Engineer: The target is a putative 2-succinyl-6-hydroxy-2,4-cyclohexadiene-1-carboxylate synthase from Staphylococcaceae.

Target sequence: MTGIGSGLGGAFNILYIDLPGFGRTISTGSGYDMETLADSLKMILDELHLEKVVILGYSMGGRVALAFTIMHPRHVRTLILESASAGLKTASERIQRAAVDEERARKIISDYQAFLDEWEGMGLFQTQKTLSEESSSRQRKMRESQQPEEVADSLRKYGTGVQPSYWDKLPQLDMPVLLIAGGRDRKFVSINREMAERIPHATLEIVEGAGHNIHLESREKFGTIISEFLT

Starting nanobody, numbered sequentially: QVQLQESGGGLVQAGGSLRLSCAASGTTISNYYMGWYRQAPGKERELVAGINSDGDAKYADSVKSRFTISRDNAKNTVYLQMNSLKPEDTAVYYCAAFDIFRPDYDYWGQGTQVTVSS

This is the structural model for those sequences.
């Protein structure tokens, strides 16, 4: 499930951004950042003649979706952010996060399978224990298909510690914005409540019982929330 | 539930030394990037030193060569040895733990006061 798809019909051109390594796919080298990535997305939309889109971003893809919307607001009819953030507010926080992300990047390159085993065994994955064996296997297989260097690049090039803070730019978002956070994902509930306070036309939906990956953990409710927001 | 408890702060004369400790409970720190931050009155919290899970350390330029961060995973504790202290090192010092595998999950101690008299 690579990150871009156009939706059905002219009323709902939907751009999905949810996977690490997306930026490397649309860039001609390793030298890209969040803002260059957003400009590349604009060039793709222009080539496809998509003048206004609904953008849905999940987690890291949400940070990309937000950056794009801030830089190219005239291309965005509606912004939907699942478990996303506006970045880290202070330079000190960003510097510290970049140091942690570099350690992650090194571990990913050194032994990607071991990294995935640890990641999937930790508390975030606990909210996904009710998934079917087929669904869980599909998620692991999708993660295993990613190239370690591309995953590491996503952390080094547009990870939370190296992207700009967009907190001060949230008030300039004039389009409708839907914020979705899982009720068991308490840090992101807090982040998204604060984002909602700063965004002029925000709707915040908390999905009780869901953790970080809401579209996987509460698929039907997630779909209903989005459908109702868009109609 | 993860908790971090700092200790070892206090009043010291300029040129003196202090050793801060940060004891963790509710988890093991072996999979955490550990850091020391400080905040002087009226200023933003700033990074002092960080140490990754392999023991590699990084320092703010203002404390390089004077401060040493170390970790003892068996004791679930992180240390900050502070030498050649200056009045500008006066601040509340915070221990922080950053989950390497859960990037948006971090934990903070309540802080310990360090006061360096001139």
């Amino acid at each position: 499930m690579t990150g871009i798809g156009s939706g059905l019909g002219g009323a709902f051109n939907i751009l999905y951004i949810d996977l690490p390594g997306f930026g490397r796919t649309i860039s001609t080298g390793s030298g890209y950042d969040m803002e260059t990535l957003a400009d590349s997305l604009k060039m793709i939309l222009d080539e496809l003649h998509l003048e206004k889109v609904v953008i849905l971003g999940y987690s890291m893809g949400g940070r990309v979706a937000l950056a794009f919307t801030i830089m190219h607001p005239r291309h965005v009819r509606t912004l939907i952010l699942e478990s996303a953030s506006a970045g880290l507010k202070t330079a000190s926080e960003r510097i510290q996060r970049a140091a942690v992300d570099e350690e992650r990047a090194r571990k990913i390159i050194s032994d990607y399978q071991a990294f995935l085993d640890e990641w999937e065994g930790m508390g975030l994955f606990q909210t996904q224990k009710t998934l079917s064996e087929e669904s869980s296997s599909r998620q692991r297989k999708m993660r295993e298909s990613q190239q370690p260097e591309e995953v590491a690049d996503s952390l080094r090039k547009y990870g939370t510690g190296v992207q700009p803070s967009y907190w001060d730019k949230l008030p300039q978002l004039d389009m409708p914005v839907l914020l979705i956070a899982g009720g068991r994902d308490r840090k992101f509930v807090s982040i998204n409540r604060e984002m909602a306070e700063r965004i002029p036309h925000a709707t915040l939906e908390i999905v009780e019982g869901a953790g970080h990956n809401i579209h996987l953990e509460s698929r039907e409710k997630f779909g209903t929330i989005i459908s109702e927001f868009l109609t | 539930q993860v908790q971090l408890q700092e200790s070892g702060g206090g009043l010291v004369q300029a040129g003196g030394s202090l050793r801060l400790s940060c004891a963790a409970s509710g988890t093991t720190i072996s999979n955490y990037y550990m850091g020391w931050y400080r905040q002087a009155p009226g200023k933003e919290r700033e990074l002092v030193a960080g140490i990754n899970s392999d023991g590699d350390a990084k320092y703010a330029d203002s404390v390089k060569s004077r401060f040493t961060i170390s970790r003892d995973n068996a004791k679930n504790t992180v240390y900050l040895q502070m030498n050649s202290l200056k009045p500008e090192d006066t601040a509340v010092y915070y221990c922080a733990a950053f989950d390497i595998f859960r990037p948006d999950y971090d934990y903070w101690g309540q802080g310990t006061q360090v006061t360096v008299s001139s």

Analyst: All structures and binding effects here are computed predictions rather than measurements.

Engineer: What does F101I+D106N do in the binder's CDR3?

Analyst: F101 rests against target F115, E118 and W119, and D106 forms a salt bridge with target K187. Predicted binding is reduced. I101 still packs there but loses a backbone hydrogen bond to W119, while neutral N106 only grazes K187. Either loss could matter.

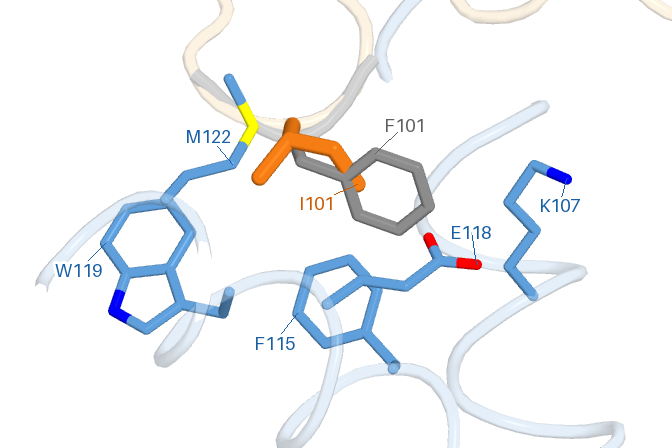
F101I beside target F115, E118 and W119, with the old side chain gray, the new orange and target residues blue. Only one of the repeated predictions is pictured each time, with dashes for its possible hydrogen bonds; the description keeps to bonds found in a majority of the models.

Engineer: And N31G+D54S+Y105L?

Analyst: N31 in CDR1 brushes target E118, D54 in CDR2 pairs with target R106, and Y105 hydrogen-bonds to target D185. The modelled interface deteriorates sharply. No reliable pose emerges, perhaps because two polar anchors go at once.

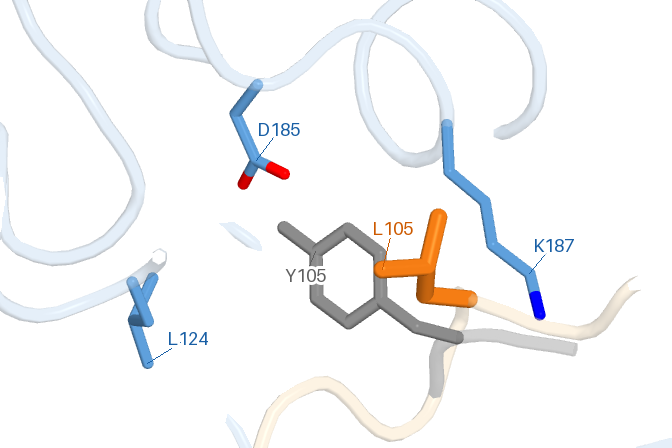
Y105L, overlaid on the earlier pose, near target L124, D185 and K187.

Engineer: What about F101N+D104R?

Analyst: F101 occupies the target's aromatic patch, and D104 pairs with target R97. This is computed to be strongly unfavorable. The binder has no dependable placement; arginine may repel R97, and asparagine offers little nonpolar surface.

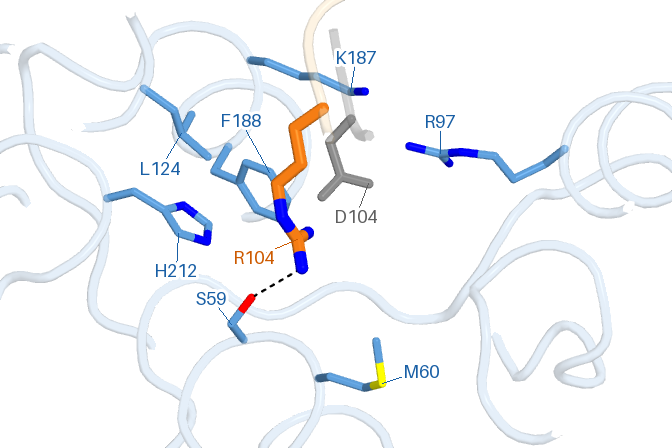
D104R near target R97, K187 and F188.

Engineer: How does Y33A+D106L fare?

Analyst: Y33 lies on the target helix at Q96, A99 and V100, and D106 pairs with target K187. The mutant is predicted to weaken binding. A33 scarcely reaches V100, while L106 meets target E93 and makes a backbone hydrogen bond to K187. Binder S53 and I100 lose contacts with target E103, suggesting a looser hold on the helix.

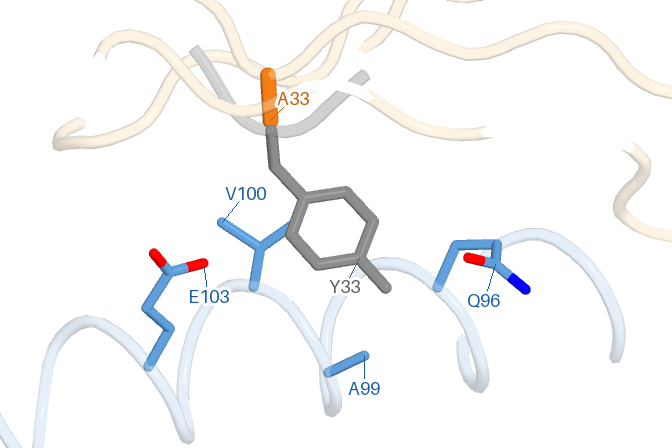
Y33A beside target Q96, A99 and V100.

Engineer: And F98D+D99N+R102E?

Analyst: F98 covers target Q96 and V100, D99 has a backbone hydrogen bond to target R104, and R102 leans on target M122 and L124. Predicted binding is greatly reduced. No trustworthy pose results, possibly because two carboxylates face largely nonpolar surfaces.

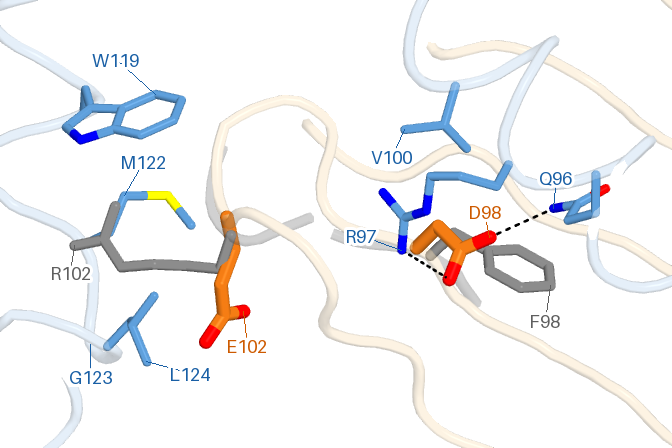
R102E and F98D near target Q96, V100, M122 and L124.

Engineer: What happens with F98Y+F101Y?

Analyst: These rings sit on the target's helix and aromatic patch, respectively. The modelled interface improves, making this the running best. Both tyrosines keep those contacts, Y101 adds target M122, and binder P103 gains target V100 while losing a hydrogen bond to target R97. Broader packing may explain the gain, but neither change is isolated.

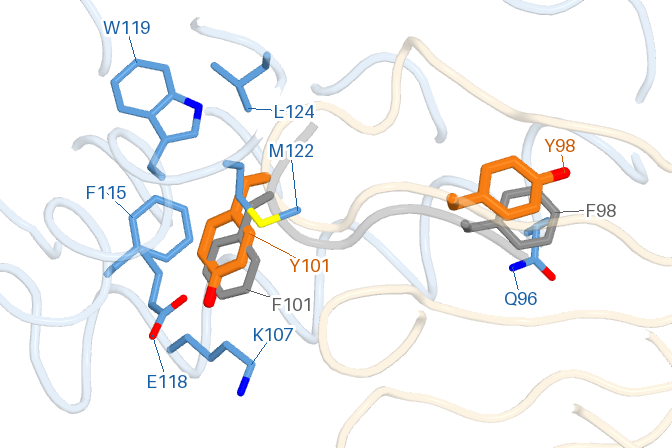
F101Y and F98Y with target Q96, F115, W119 and M122.

Engineer: From there, Y98D+D99S+R102L?

Analyst: Y98 covers target Q96 and V100, D99 skims target M122, and R102 contacts target L124. The combination is computed to be unfavorable. D98 keeps only V100, S99 makes a backbone hydrogen bond to target R104, and L102 shifts to target G123. Binder P103 also loses its helix packing, so thinner coverage is a plausible cause.

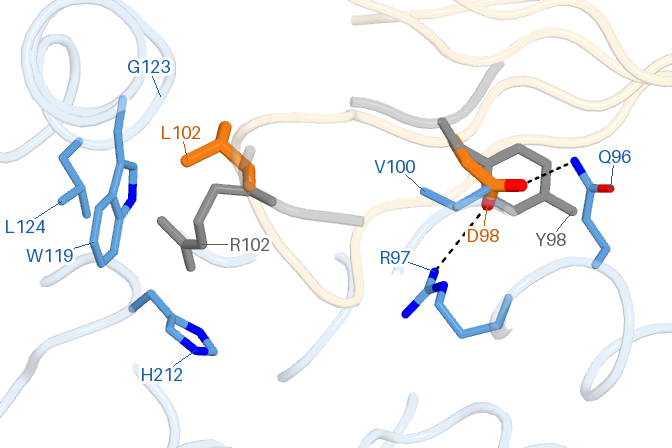
R102L and Y98D near target Q96, V100, G123 and L124.

Engineer: What about Y98L+Y101E+R102L?

Analyst: The tyrosines cover the target's helix and aromatic patch, with R102 on target L124. This is predicted to weaken binding severely. The pose is uncertain; losing two rings and placing glutamate near target E118 could both contribute.

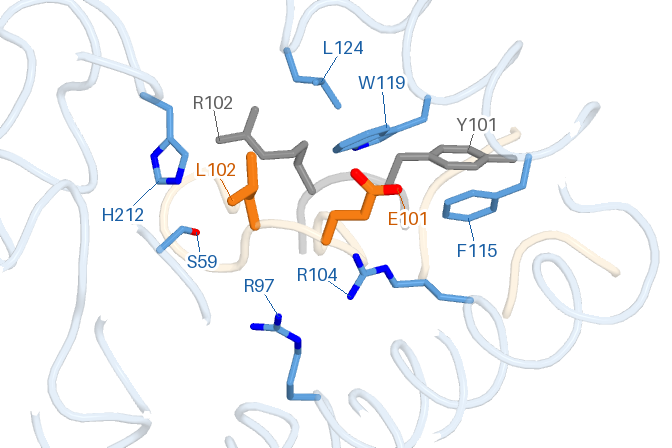
Y101E and R102L, overlaid on the earlier pose, near target F115, W119 and L124.

Engineer: And Y32F+S53V?

Analyst: Y32 grazes target M122, while S53 hydrogen-bonds to target E103 through backbone and side chain. The modelled interface deteriorates. F32 has no lasting contact, and V53 merely rests against E103, whose carboxylate probably prefers a hydroxyl partner.

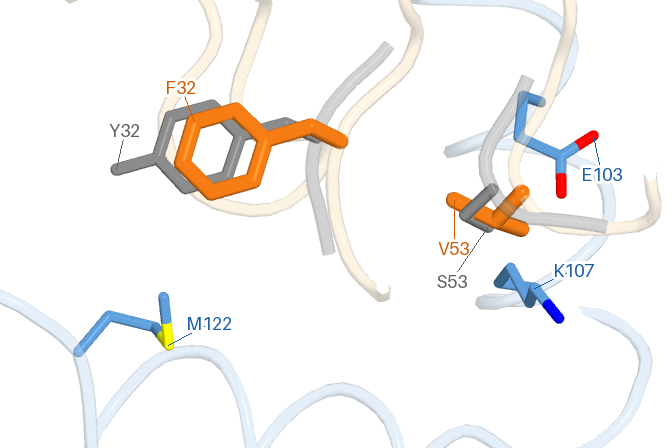
S53V and Y32F with target E103, K107 and M122.

Engineer: What does N52S+D56V do?

Analyst: In CDR2, N52 touches target E103, and D56 has no consistent partner. Predicted binding is improved, and both changes carry forward. S52 still touches E103 and V56 remains unengaged, so local contacts don't explain it. CDR3 both gains and loses contacts.

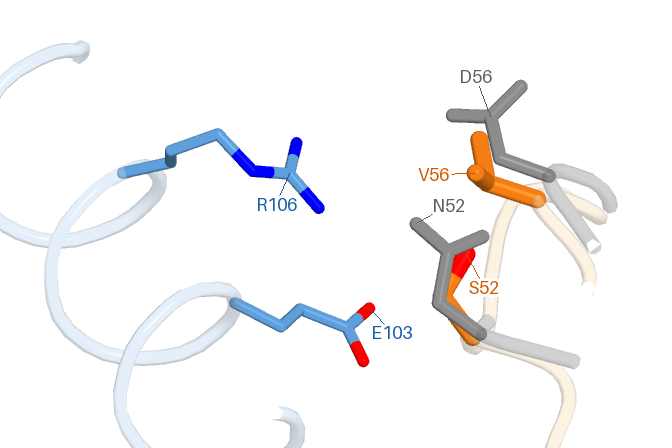
N52S and D56V near target E103 and R106.

Engineer: How about N31L+D99L+R102F?

Analyst: N31 brushes target E118 and M122, D99 has a backbone hydrogen bond to target R104, and R102 now spans target W119, M122, G123 and Q126. The mutant is computed to be favorable and becomes the running best. L31 stays peripheral, L99 meets M122, and F102 settles on target L124. Binder P103 regains packing against target R97 and V100. Nonpolar side chains probably suit the target's methionine and leucine better than charged ones.

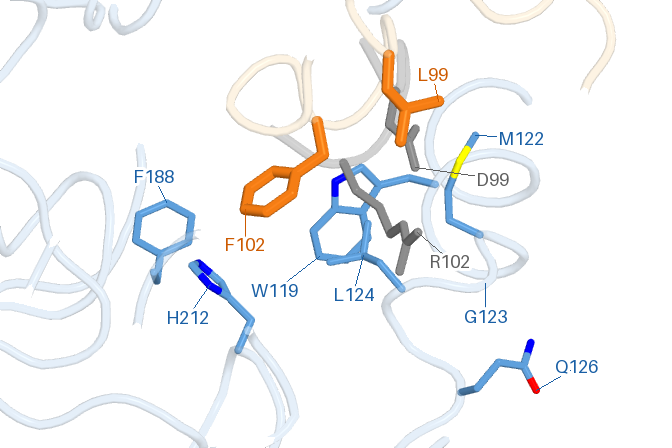
R102F and D99L among target W119, M122, L124 and F188.

Engineer: And Y33F+L99W+D106L?

Analyst: Y33 covers target Q96, A99 and V100, L99 touches target M122, and D106 pairs with target K187. This is predicted to strengthen binding, so all three stay. F33 keeps the helix contacts, W99 spans target M122 and L124, and L106 trades the salt bridge for a backbone hydrogen bond. Binder Y107 also reaches K187. D106L accompanied Y33A earlier, so the retained ring or the broad tryptophan may account for the different outcome.

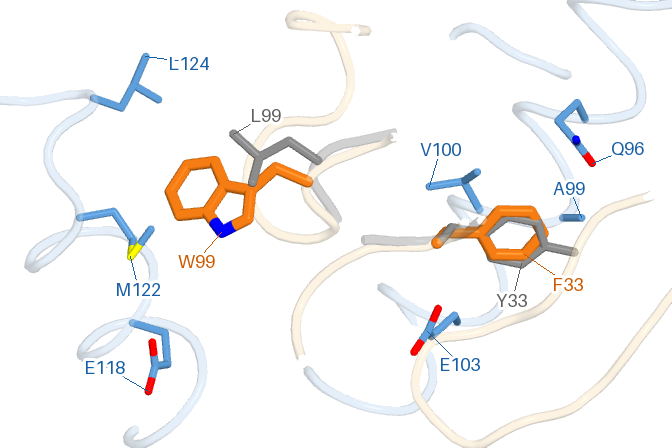
Y33F and L99W with target Q96, A99, V100, M122 and L124.

Engineer: What happens with S52T+W99S+F102L?

Analyst: S52 skims target E103 and R106, W99 covers target M122 and L124, and F102 nestles against target L124, F188 and H212. The modelled interface deteriorates greatly. T52 contacts E103, but S99 hardly reaches the target, and L102 moves to target M122, G123 and Q126. Framework packing thins too. Losing both rings probably unseats CDR3.

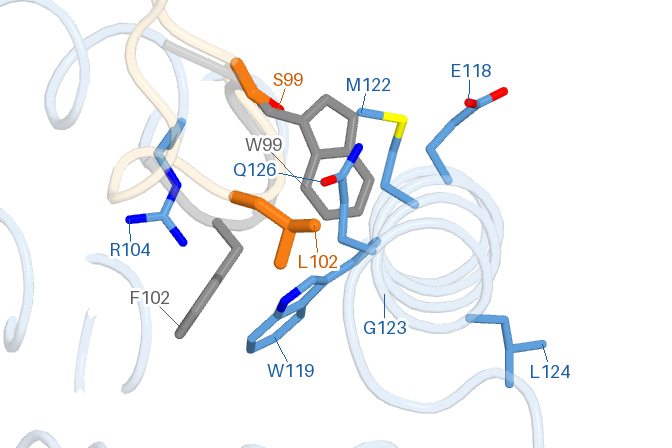
F102L and W99S near target M122, G123, L124 and Q126.

Engineer: And S53H+Y98F+D104E?

Analyst: S53 hydrogen-bonds to target E103, Y98 covers target Q96 and V100, and D104 pairs with target R97 beside target F188. Predicted binding is sharply reduced, with no credible pose. Phenylalanine at 98 was accommodated at the start, so bulkier histidine or longer glutamate seems the likelier cause.

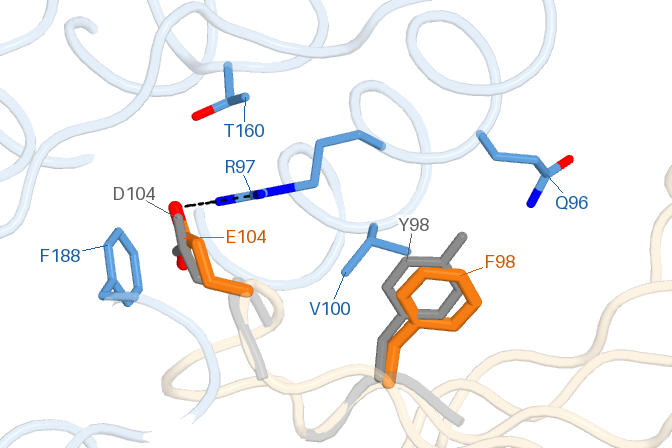
D104E and Y98F near target Q96, R97, V100 and F188.

Engineer: Which design is best overall?

Analyst: It carries N31L+Y33F+N52S+D56V+F98Y+D99W+F101Y+R102F+D106L, with a confidently modelled interface and predicted binding far better than at the start.

Final sequence: QVQLQESGGGLVQAGGSLRLSCAASGTTISLYFMGWYRQAPGKERELVAGISSDGVAKYADSVKSRFTISRDNAKNTVYLQMNSLKPEDTAVYYCAAYWIYFPDYLYWGQGTQVTVSS

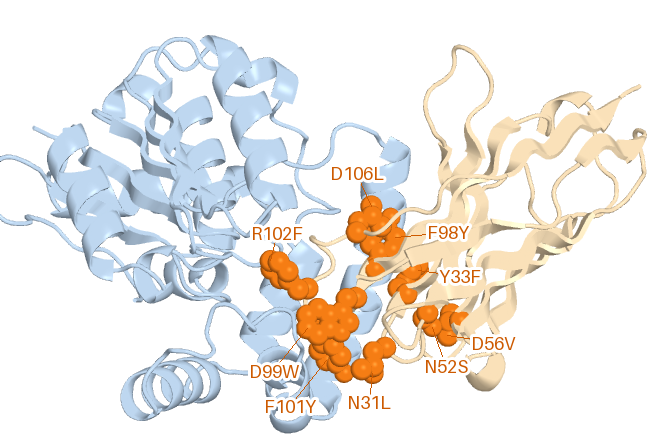
The final complex, with the target pale blue, the binder pale orange and changed side chains as orange spheres.

Engineer: What does this target want from a binder?

Analyst: The predictions favor broad aromatic coverage. Rings at binder positions 33 and 98 cover the target helix around Q96 and V100, supported by binder P103 and framework Y37 and L47. Binder Y101 sits on target F115 and W119, while binder W99 and F102 together cover target M122, L124, F188 and H212.

They also favor keeping the polar pairs: binder S53 with target E103, binder D54 with target R106, binder D104 with target R97, and binder Y105 with target D185. The salt bridge to target K187 appears dispensable.

They disfavor swapping those rings for small or acidic side chains, enlarging binder position 53, and lengthening or reversing the charge of binder D104. Because every mutant combines changes, each preference for a single position remains an inference.